# Recognition of a Planctomycetota acylphosphatase by a nanobody

The target was an acylphosphatase from Planctomycetota.

Target sequence: MEPSKTRQHIHFAGRVQGVGFRATAASLARRHGVTGFVRNLPDGRVEAVVEGGADQVAAFLDELQRVFDRHISDTQRSRHPATGEFRTFDIRY

Starting nanobody, numbered sequentially along the chain: QVQLVESGGGLVQAGGSLRLSCAASGITLSTYDRAWYRQDPGKQRALVARIRSSGRLKYDDSVKGRFTISRDNAKNTVHLQMNSLKPEDTAVYYCNADNFARFENYWGQGTQVTVSS

Folding the sequences together gives this model.
């Protein structure tokens, strides 16, 4: 039973494509032990879905934002119950 | 219990200045993004200025060059210096604190700014 698991759905806006964002997100996700995916959207944003323990998800997002602070102009987010559907953190296309 | 309280609003003549302040209690906000929003009657709140925990700034185009947001983490405050005020700056101003990574968001109760011609 994993009562503290959370799911966040995030859109990152700014100069976020073509800057190594997705590769960095995948590397950080493995270090922080979170699952989900990241992908580029046609409108220039990056979409991420992240599942894990609340503290691990927060630490992952905090580090990702710090690395790309100069690139991210805005974020939109929503929080949902975790589904458990992800076994890894993948780059999707 | 988290509280954000705005002060420094009021009536001022066009061309004048005001300094808004926002004091926070019940939580330390040094890792939060801080912002000022305005609300016109019947409209949604609109971003005026934001300062990230990193210090990075964003301004609405209509206030760029006239307004300055700043933060004092030691005093747990955020400020908006409003210079060269225009009648169209008249609104209720709200301070905001947001932690994206922790999914936390807090608002003050608002302070009225009225700019007379």
């Amino acid at each position: 039973m994993e009562p503290s698991k959370t799911r966040q759905h995030i859109h990152f806006a700014g100069r976020v494509q073509g800057v190594g964002f997705r590769a960095t997100a995948a590397s950080l996700a493995r270090r922080h032990g979170v699952t989900g995916f990241v992908r580029n959207l046609p409108d220039g944003r990056v979409e991420a879905v992240v599942e894990g323990g609340a503290d691990q998800v927060a630490a992952f997002l905090d580090e990702l934002q710090r690395v790309f602070d100069r690139h991210i102009s805005d974020t939109q987010r929503s929080r949902h119950p975790a589904t458990g559907e992800f076994r890894t953190f993948d780059i999707r296309y | 219990q988290v509280q954000l309280v705005e002060s420094g609003g009021g009536l001022v003549q066009a061309g004048g200045s005001l300094r808004l302040s926002c004091a926070a209690s019940g939580i330390t906000l040094s890792t939060y993004d801080r912002a000022w929003y305005r609300q016109d009657p019947g409209k949604q709140r609109a971003l005026v200025a934001r300062i990230r925990s990193s210090g990075r700034l964003k301004y609405d185009d209509s206030v760029k060059g006239r307004f300055t947001i700043s933060r004092d983490n030691a005093k747990n405050t955020v400020h908006l210096q409003m210079n060269s005020l225009k009648p169209e700056d008249t609104a209720v101003y709200y301070c905001n604190a947001d932690n994206f990574a922790r999914f936390e968001n807090y608002w003050g109760q608002g302070t009225q700014v009225t700019v007379s011609s």

Every structure and effect described here came from computational prediction, and none was measured.

## D98S

The first mutant placed serine at binder position 98 in CDR3, where aspartate formed a salt bridge with R77 on a target strand. It ranked worse than the starting design, which remained the incumbent. No reliable binding mode emerged, plausibly because a short, neutral side chain could not replace the charge pair.

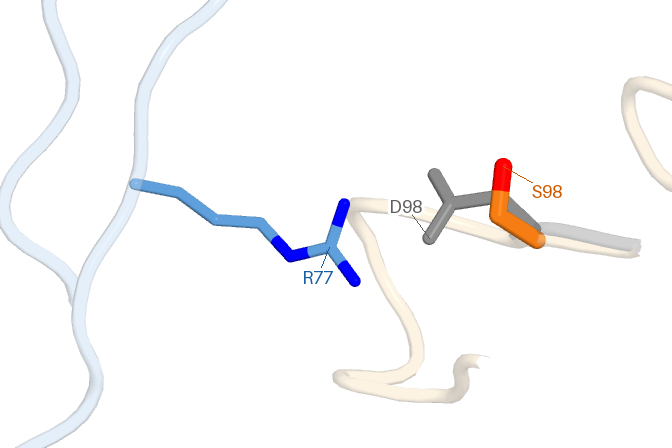
D98S overlaid on the earlier pose, with the old side chain in gray, the new one in orange and target R77 in blue. Throughout, dashed lines are the polar contacts of just the one model drawn; a bond that most other predictions lack is treated as absent in the text.

## D98Q

Glutamine was next to replace the binder's partner for R77. The predicted effect was strongly negative, and the nanobody's placement became uncertain. An amide can form hydrogen bonds, but it offers arginine no opposite charge.

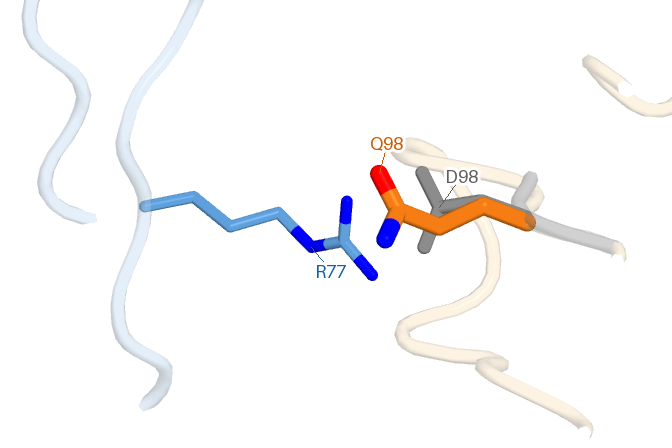
D98Q near target R77, overlaid on the earlier pose.

## S54D + R56P

In CDR2, binder S54 hydrogen-bonded to target D69, while binder R56 formed a salt bridge with D69 and lay against the like-charged R70. This mutant was a much poorer predicted binder, with no dependable pose. Adding an acid beside D69, removing its positive partner or constraining the loop with proline could each have contributed.

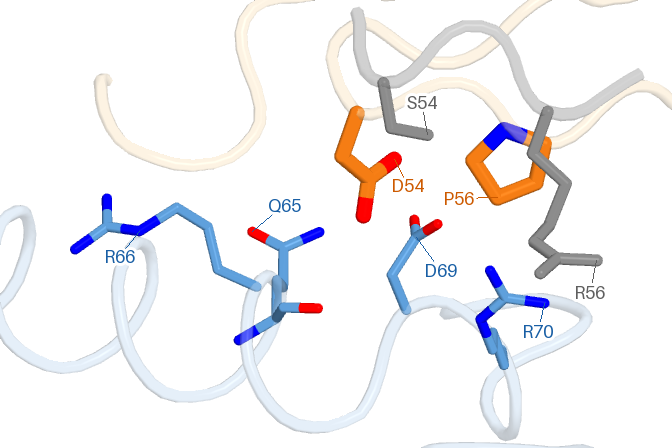
S54D + R56P on the earlier pose, with target Q65, R66, D69 and R70.

## F100D

Aspartate replaced the binder's F100, a CDR3 residue resting against target I10, F12, L61, Q65, T75 and R77. The calculation heavily disfavored the edit and could not settle on a complex. Burying a charge in this partly hydrophobic site would probably be costly, even with R77 nearby.

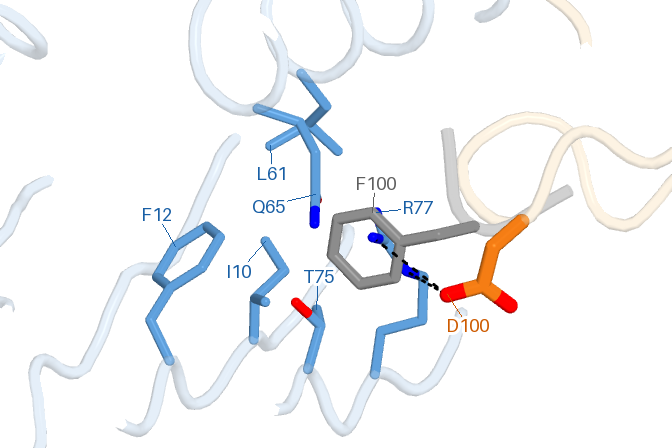
F100D among target I10, F12, L61, Q65, T75 and R77.

## D98E

Glutamate lengthened the binder's acidic partner for R77 by one methylene. The mutant ranked far worse and lacked a trustworthy pose. Charge alone was evidently insufficient, which suggested that the salt bridge or the loop around it depended on aspartate's shorter reach.

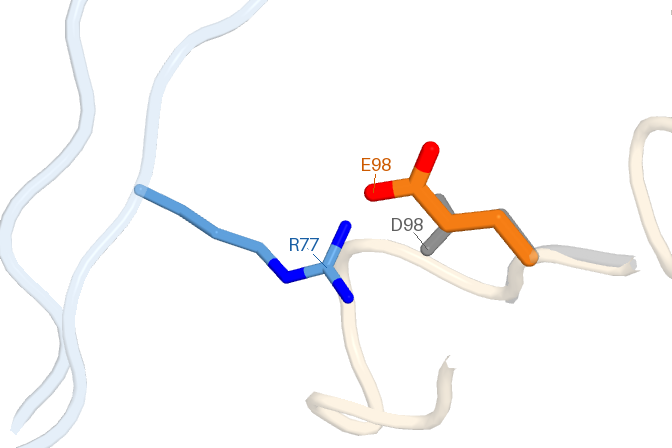
D98E near target R77, overlaid on the earlier pose.

## F100L

Leucine took the place of the binder ring that touched target I10, F12, L61 and their neighbors. The edit was predicted to be very harmful, leaving the binding geometry unresolved. Since leucine is also hydrophobic, the site appeared to discriminate by shape as well.

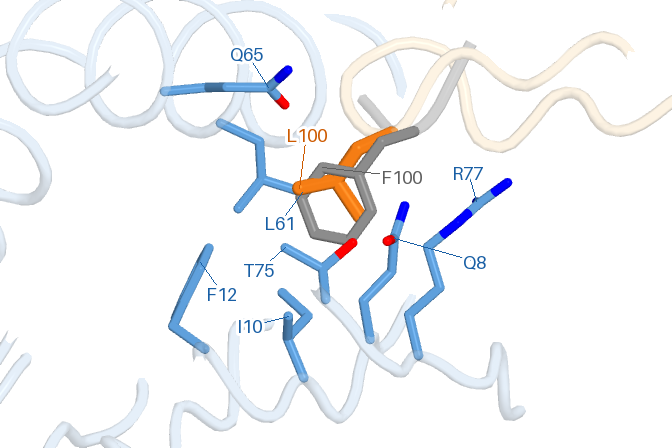
F100L with target Q8, I10, F12, L61, Q65, T75 and R77.

## R52S + D98L

Binder R52, in CDR2, formed a salt bridge with target D69 and hydrogen bonds to the backbone of D69, I72 and S73; binder D98 paired with R77. Replacing both had a large negative predicted effect, and no convincing complex remained. Two charge pairs were removed at once, so their shares of the loss could not be separated.

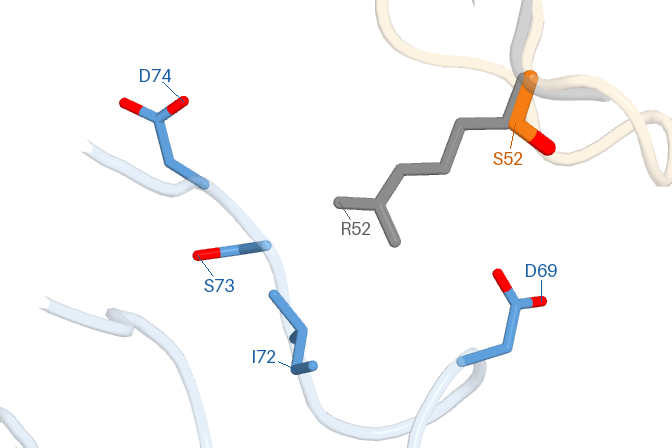
R52S on the earlier pose, with target D69, I72, S73 and D74.

## N99D

Aspartate replaced the binder's N99, a CDR3 residue that only grazed target R77. The edit was predicted to be helpful, and this mutant became the incumbent. D99 itself lay near the like-charged target D62, hardly an advantage, but binder R102 gained a salt bridge with that same helix residue. The benefit may therefore have been indirect, through a change in how the loop presented R102.

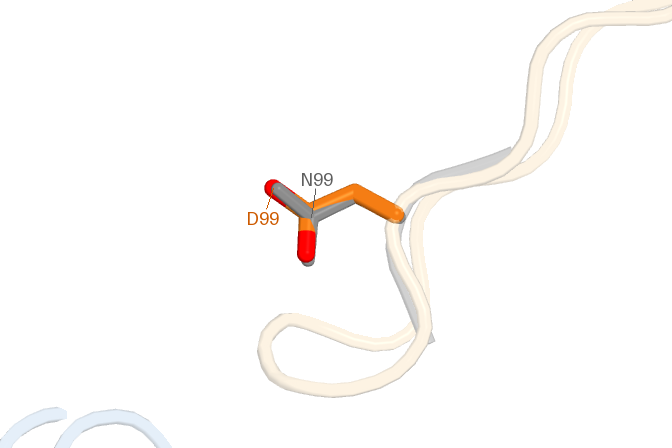
N99D, with no target residue close enough to be drawn.

## F100W

With D99 carried forward, tryptophan was tried in place of binder F100, which spanned the site from target L61 to R77. The mutant ranked far below the incumbent and could not be placed with confidence. The larger double ring probably did not fit between the target's helix and strands.

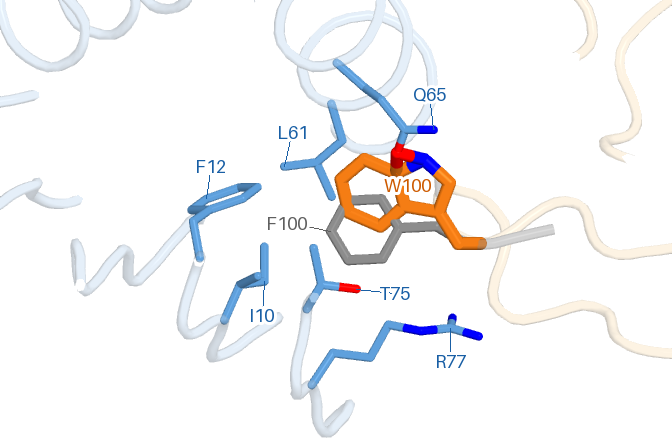
F100W among target I10, F12, L61, Q65, T75 and R77.

## D98P

Proline was substituted for binder D98, still salt-bridged to target R77. The calculation strongly disfavored it and gave no credible pose. Proline removed the charge and may also have distorted CDR3.

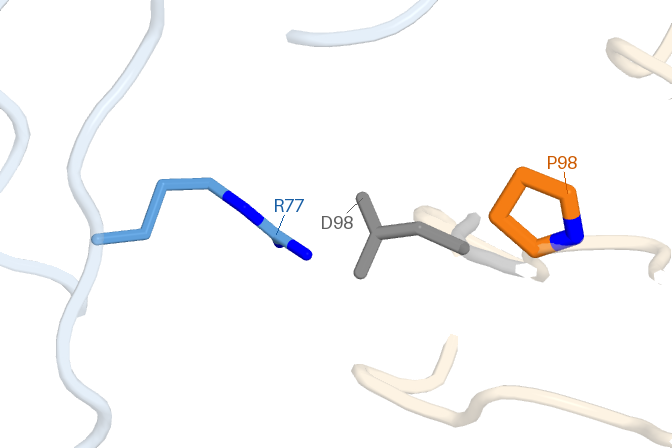
D98P beside target R77.

## A101L + R102N

Binder A101 sat against A58, L61 and D62 on the target helix, and binder R102 touched A58 while pairing with D62. The double edit produced a far poorer predicted binder whose orientation was uncertain. Leucine may have crowded the helix, and asparagine could not keep the salt bridge, but neither edit was tested alone.

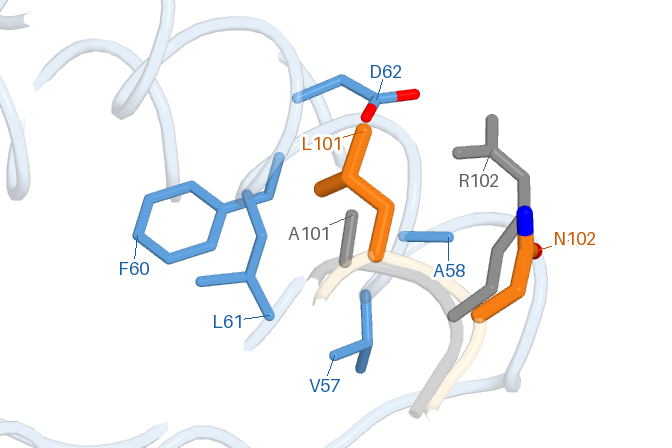
A101L + R102N on the earlier pose, with target V57, A58, F60, L61 and D62.

## F100I

Isoleucine replaced binder F100, whose contacts were target I10, F12, L61, Q65, T75 and R77. The predicted effect was positive, making this mutant the incumbent. I100 kept Q65, T75 and R77 but no longer reached the three hydrophobic residues, so the contacts did not explain the gain. Branching close to the backbone might have suited the loop in a way that leucine did not, although leucine was tried only before N99D.

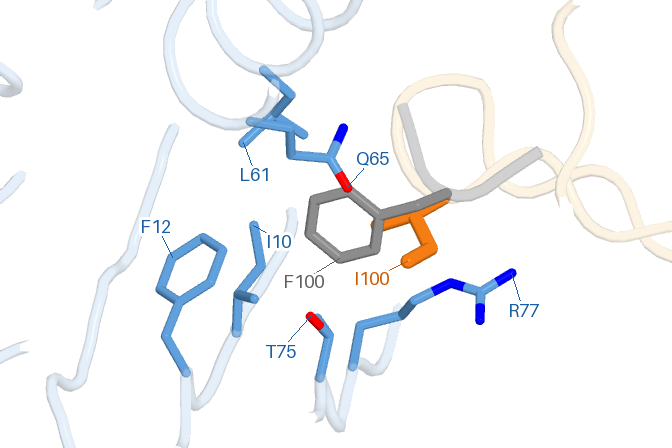
F100I among target I10, F12, L61, Q65, T75 and R77.

## S54G + D99G

Glycines replaced binder S54, hydrogen-bonded to target D69, and binder D99, close to target D62. The mutant ranked much worse, with no well-defined binding mode. Loss of the hydroxyl, loss of any indirect benefit from D99 and greater loop flexibility were all possible causes.

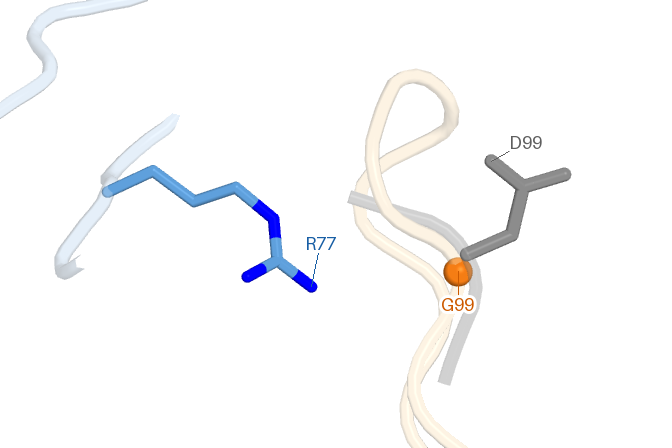
D99G with target R77.

## S54I + R102Y

This mutant altered binder S54, which bonded to target D69, and binder R102, which touched A58 and paired with D62. The combination was predicted to be severely harmful, and its pose was unreliable. Isoleucine has no hydroxyl and tyrosine no positive charge, so either lost interaction could have mattered.

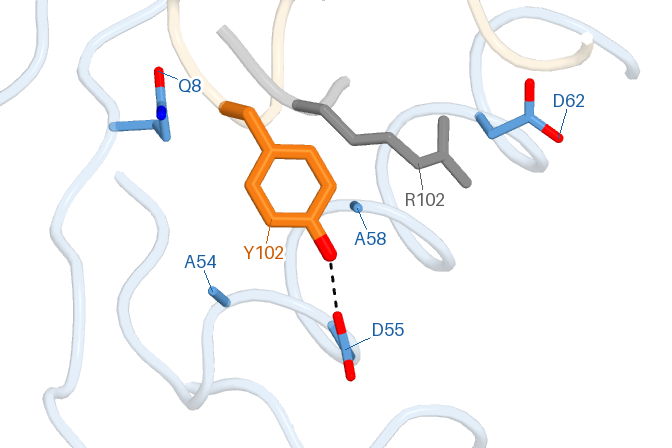
R102Y with target Q8, A54, D55, A58 and D62.

## R52K + F103Y

In the incumbent, binder R52 paired with target D69 and bonded to the backbone of D69 and I72. Binder F103, in CDR3, lay across the strand residues Q8, R77, S78 and R79. The calculation favored this mutant, which became the incumbent. K52 and Y103 retained the same partners, leaving no new contact to account for the improvement. Lysine preserved the charge and tyrosine's hydroxyl may have suited the polar surroundings, but neither could be credited separately.

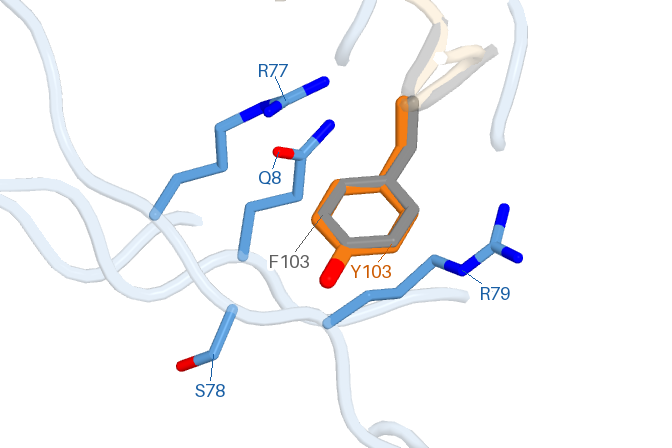
F103Y against target Q8, R77, S78 and R79.

## S54E + D99Y

Glutamate replaced binder S54, the hydrogen-bond partner of target D69, while tyrosine replaced binder D99 near target D62. The predicted effect was sharply negative, and no secure placement was found. Repulsion between E54 and D69 was a plausible cause, as was disturbance of CDR3 by the bulky ring.

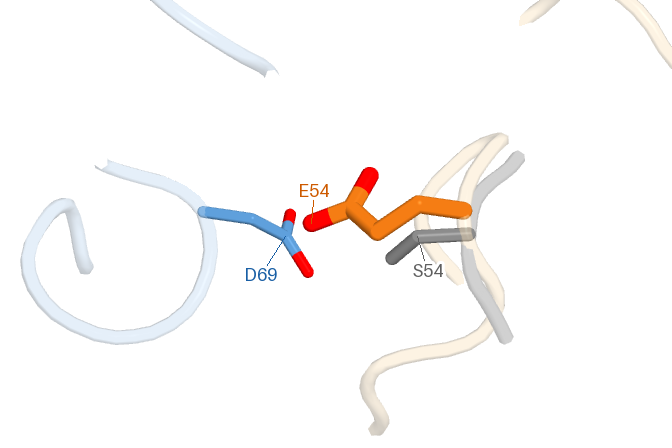
S54E near target D69, overlaid on the earlier pose.

## I100N

Asparagine was tried in place of binder I100, which contacted target Q65, T75 and R77. It made a much poorer predicted binder, without a reliable pose. Together with the aspartate result, this suggested that the position needed a nonpolar side chain despite its polar neighbors.

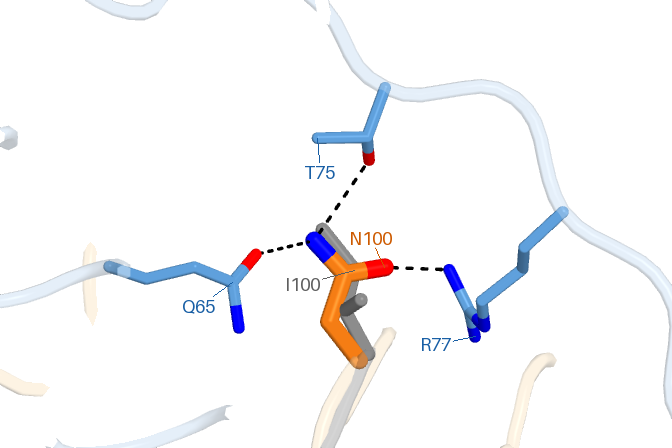
I100N with target Q65, T75 and R77.

## K52E + S54D

Acids replaced binder K52, which paired with target D69 and bonded to the backbone of D69 and I72, and binder S54, which also bonded to D69. The mutant ranked far worse, and its binding mode was unresolved. Two carboxylates would probably repel D69, and glutamate could not donate lysine's hydrogen bonds.

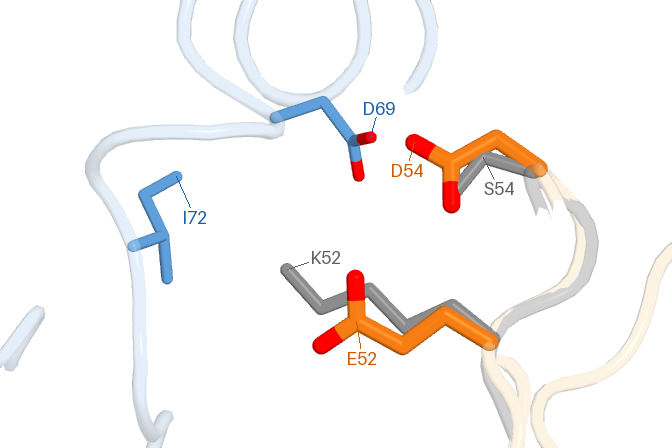
K52E + S54D on the earlier pose, with target D69 and I72.

## The final design and the target's preferences

The best design overall carried R52K + N99D + F100I + F103Y. It was a far better predicted binder than the starting nanobody, with a confidently modelled interface.

Final sequence: QVQLVESGGGLVQAGGSLRLSCAASGITLSTYDRAWYRQDPGKQRALVARIKSSGRLKYDDSVKGRFTISRDNAKNTVHLQMNSLKPEDTAVYYCNADDIARYENYWGQGTQVTVSS

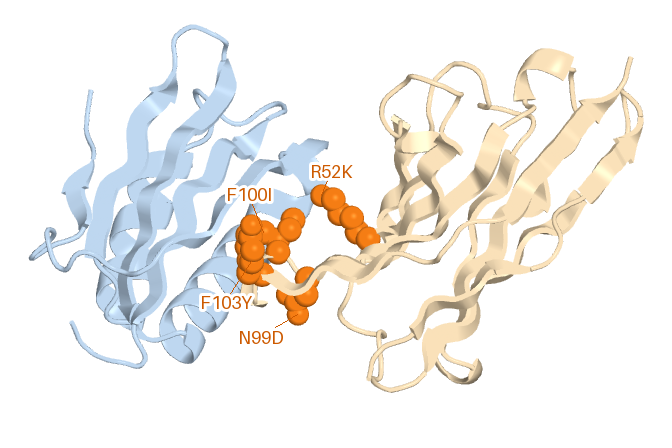
The final complex, with the target in pale blue, the binder in pale orange and side chains that differ from the start as orange spheres.

In CDR2, the predictions favored positive charges and hydrogen-bond donors around target D69: lysine or arginine at binder position 52, alongside S54 and R56. In the final model, binder R50 also paired with target D74, and binder K58 bonded to the backbone of S73; neither was varied. Every mutant that replaced S54 was disfavored, including those with acids, though each carried a second edit.

In CDR3, the predictions favored aspartate at 98 opposite target R77, where even glutamate was a poor substitute. Position 100 needed a hydrophobic side chain of suitable shape, with isoleucine preferred to phenylalanine. The favored loop also had D99, a small A101 against the helix with a backbone hydrogen bond to target Q8, R102 paired with target D62, and an aromatic ring at 103 across the strands. The evidence for positions 101 to 103 rested on contacts and paired edits.

On these predictions, a design should avoid replacing D98, placing acids beside target D69, removing the positive partners of D69 or D62, and putting leucine, tryptophan or a polar residue at binder position 100.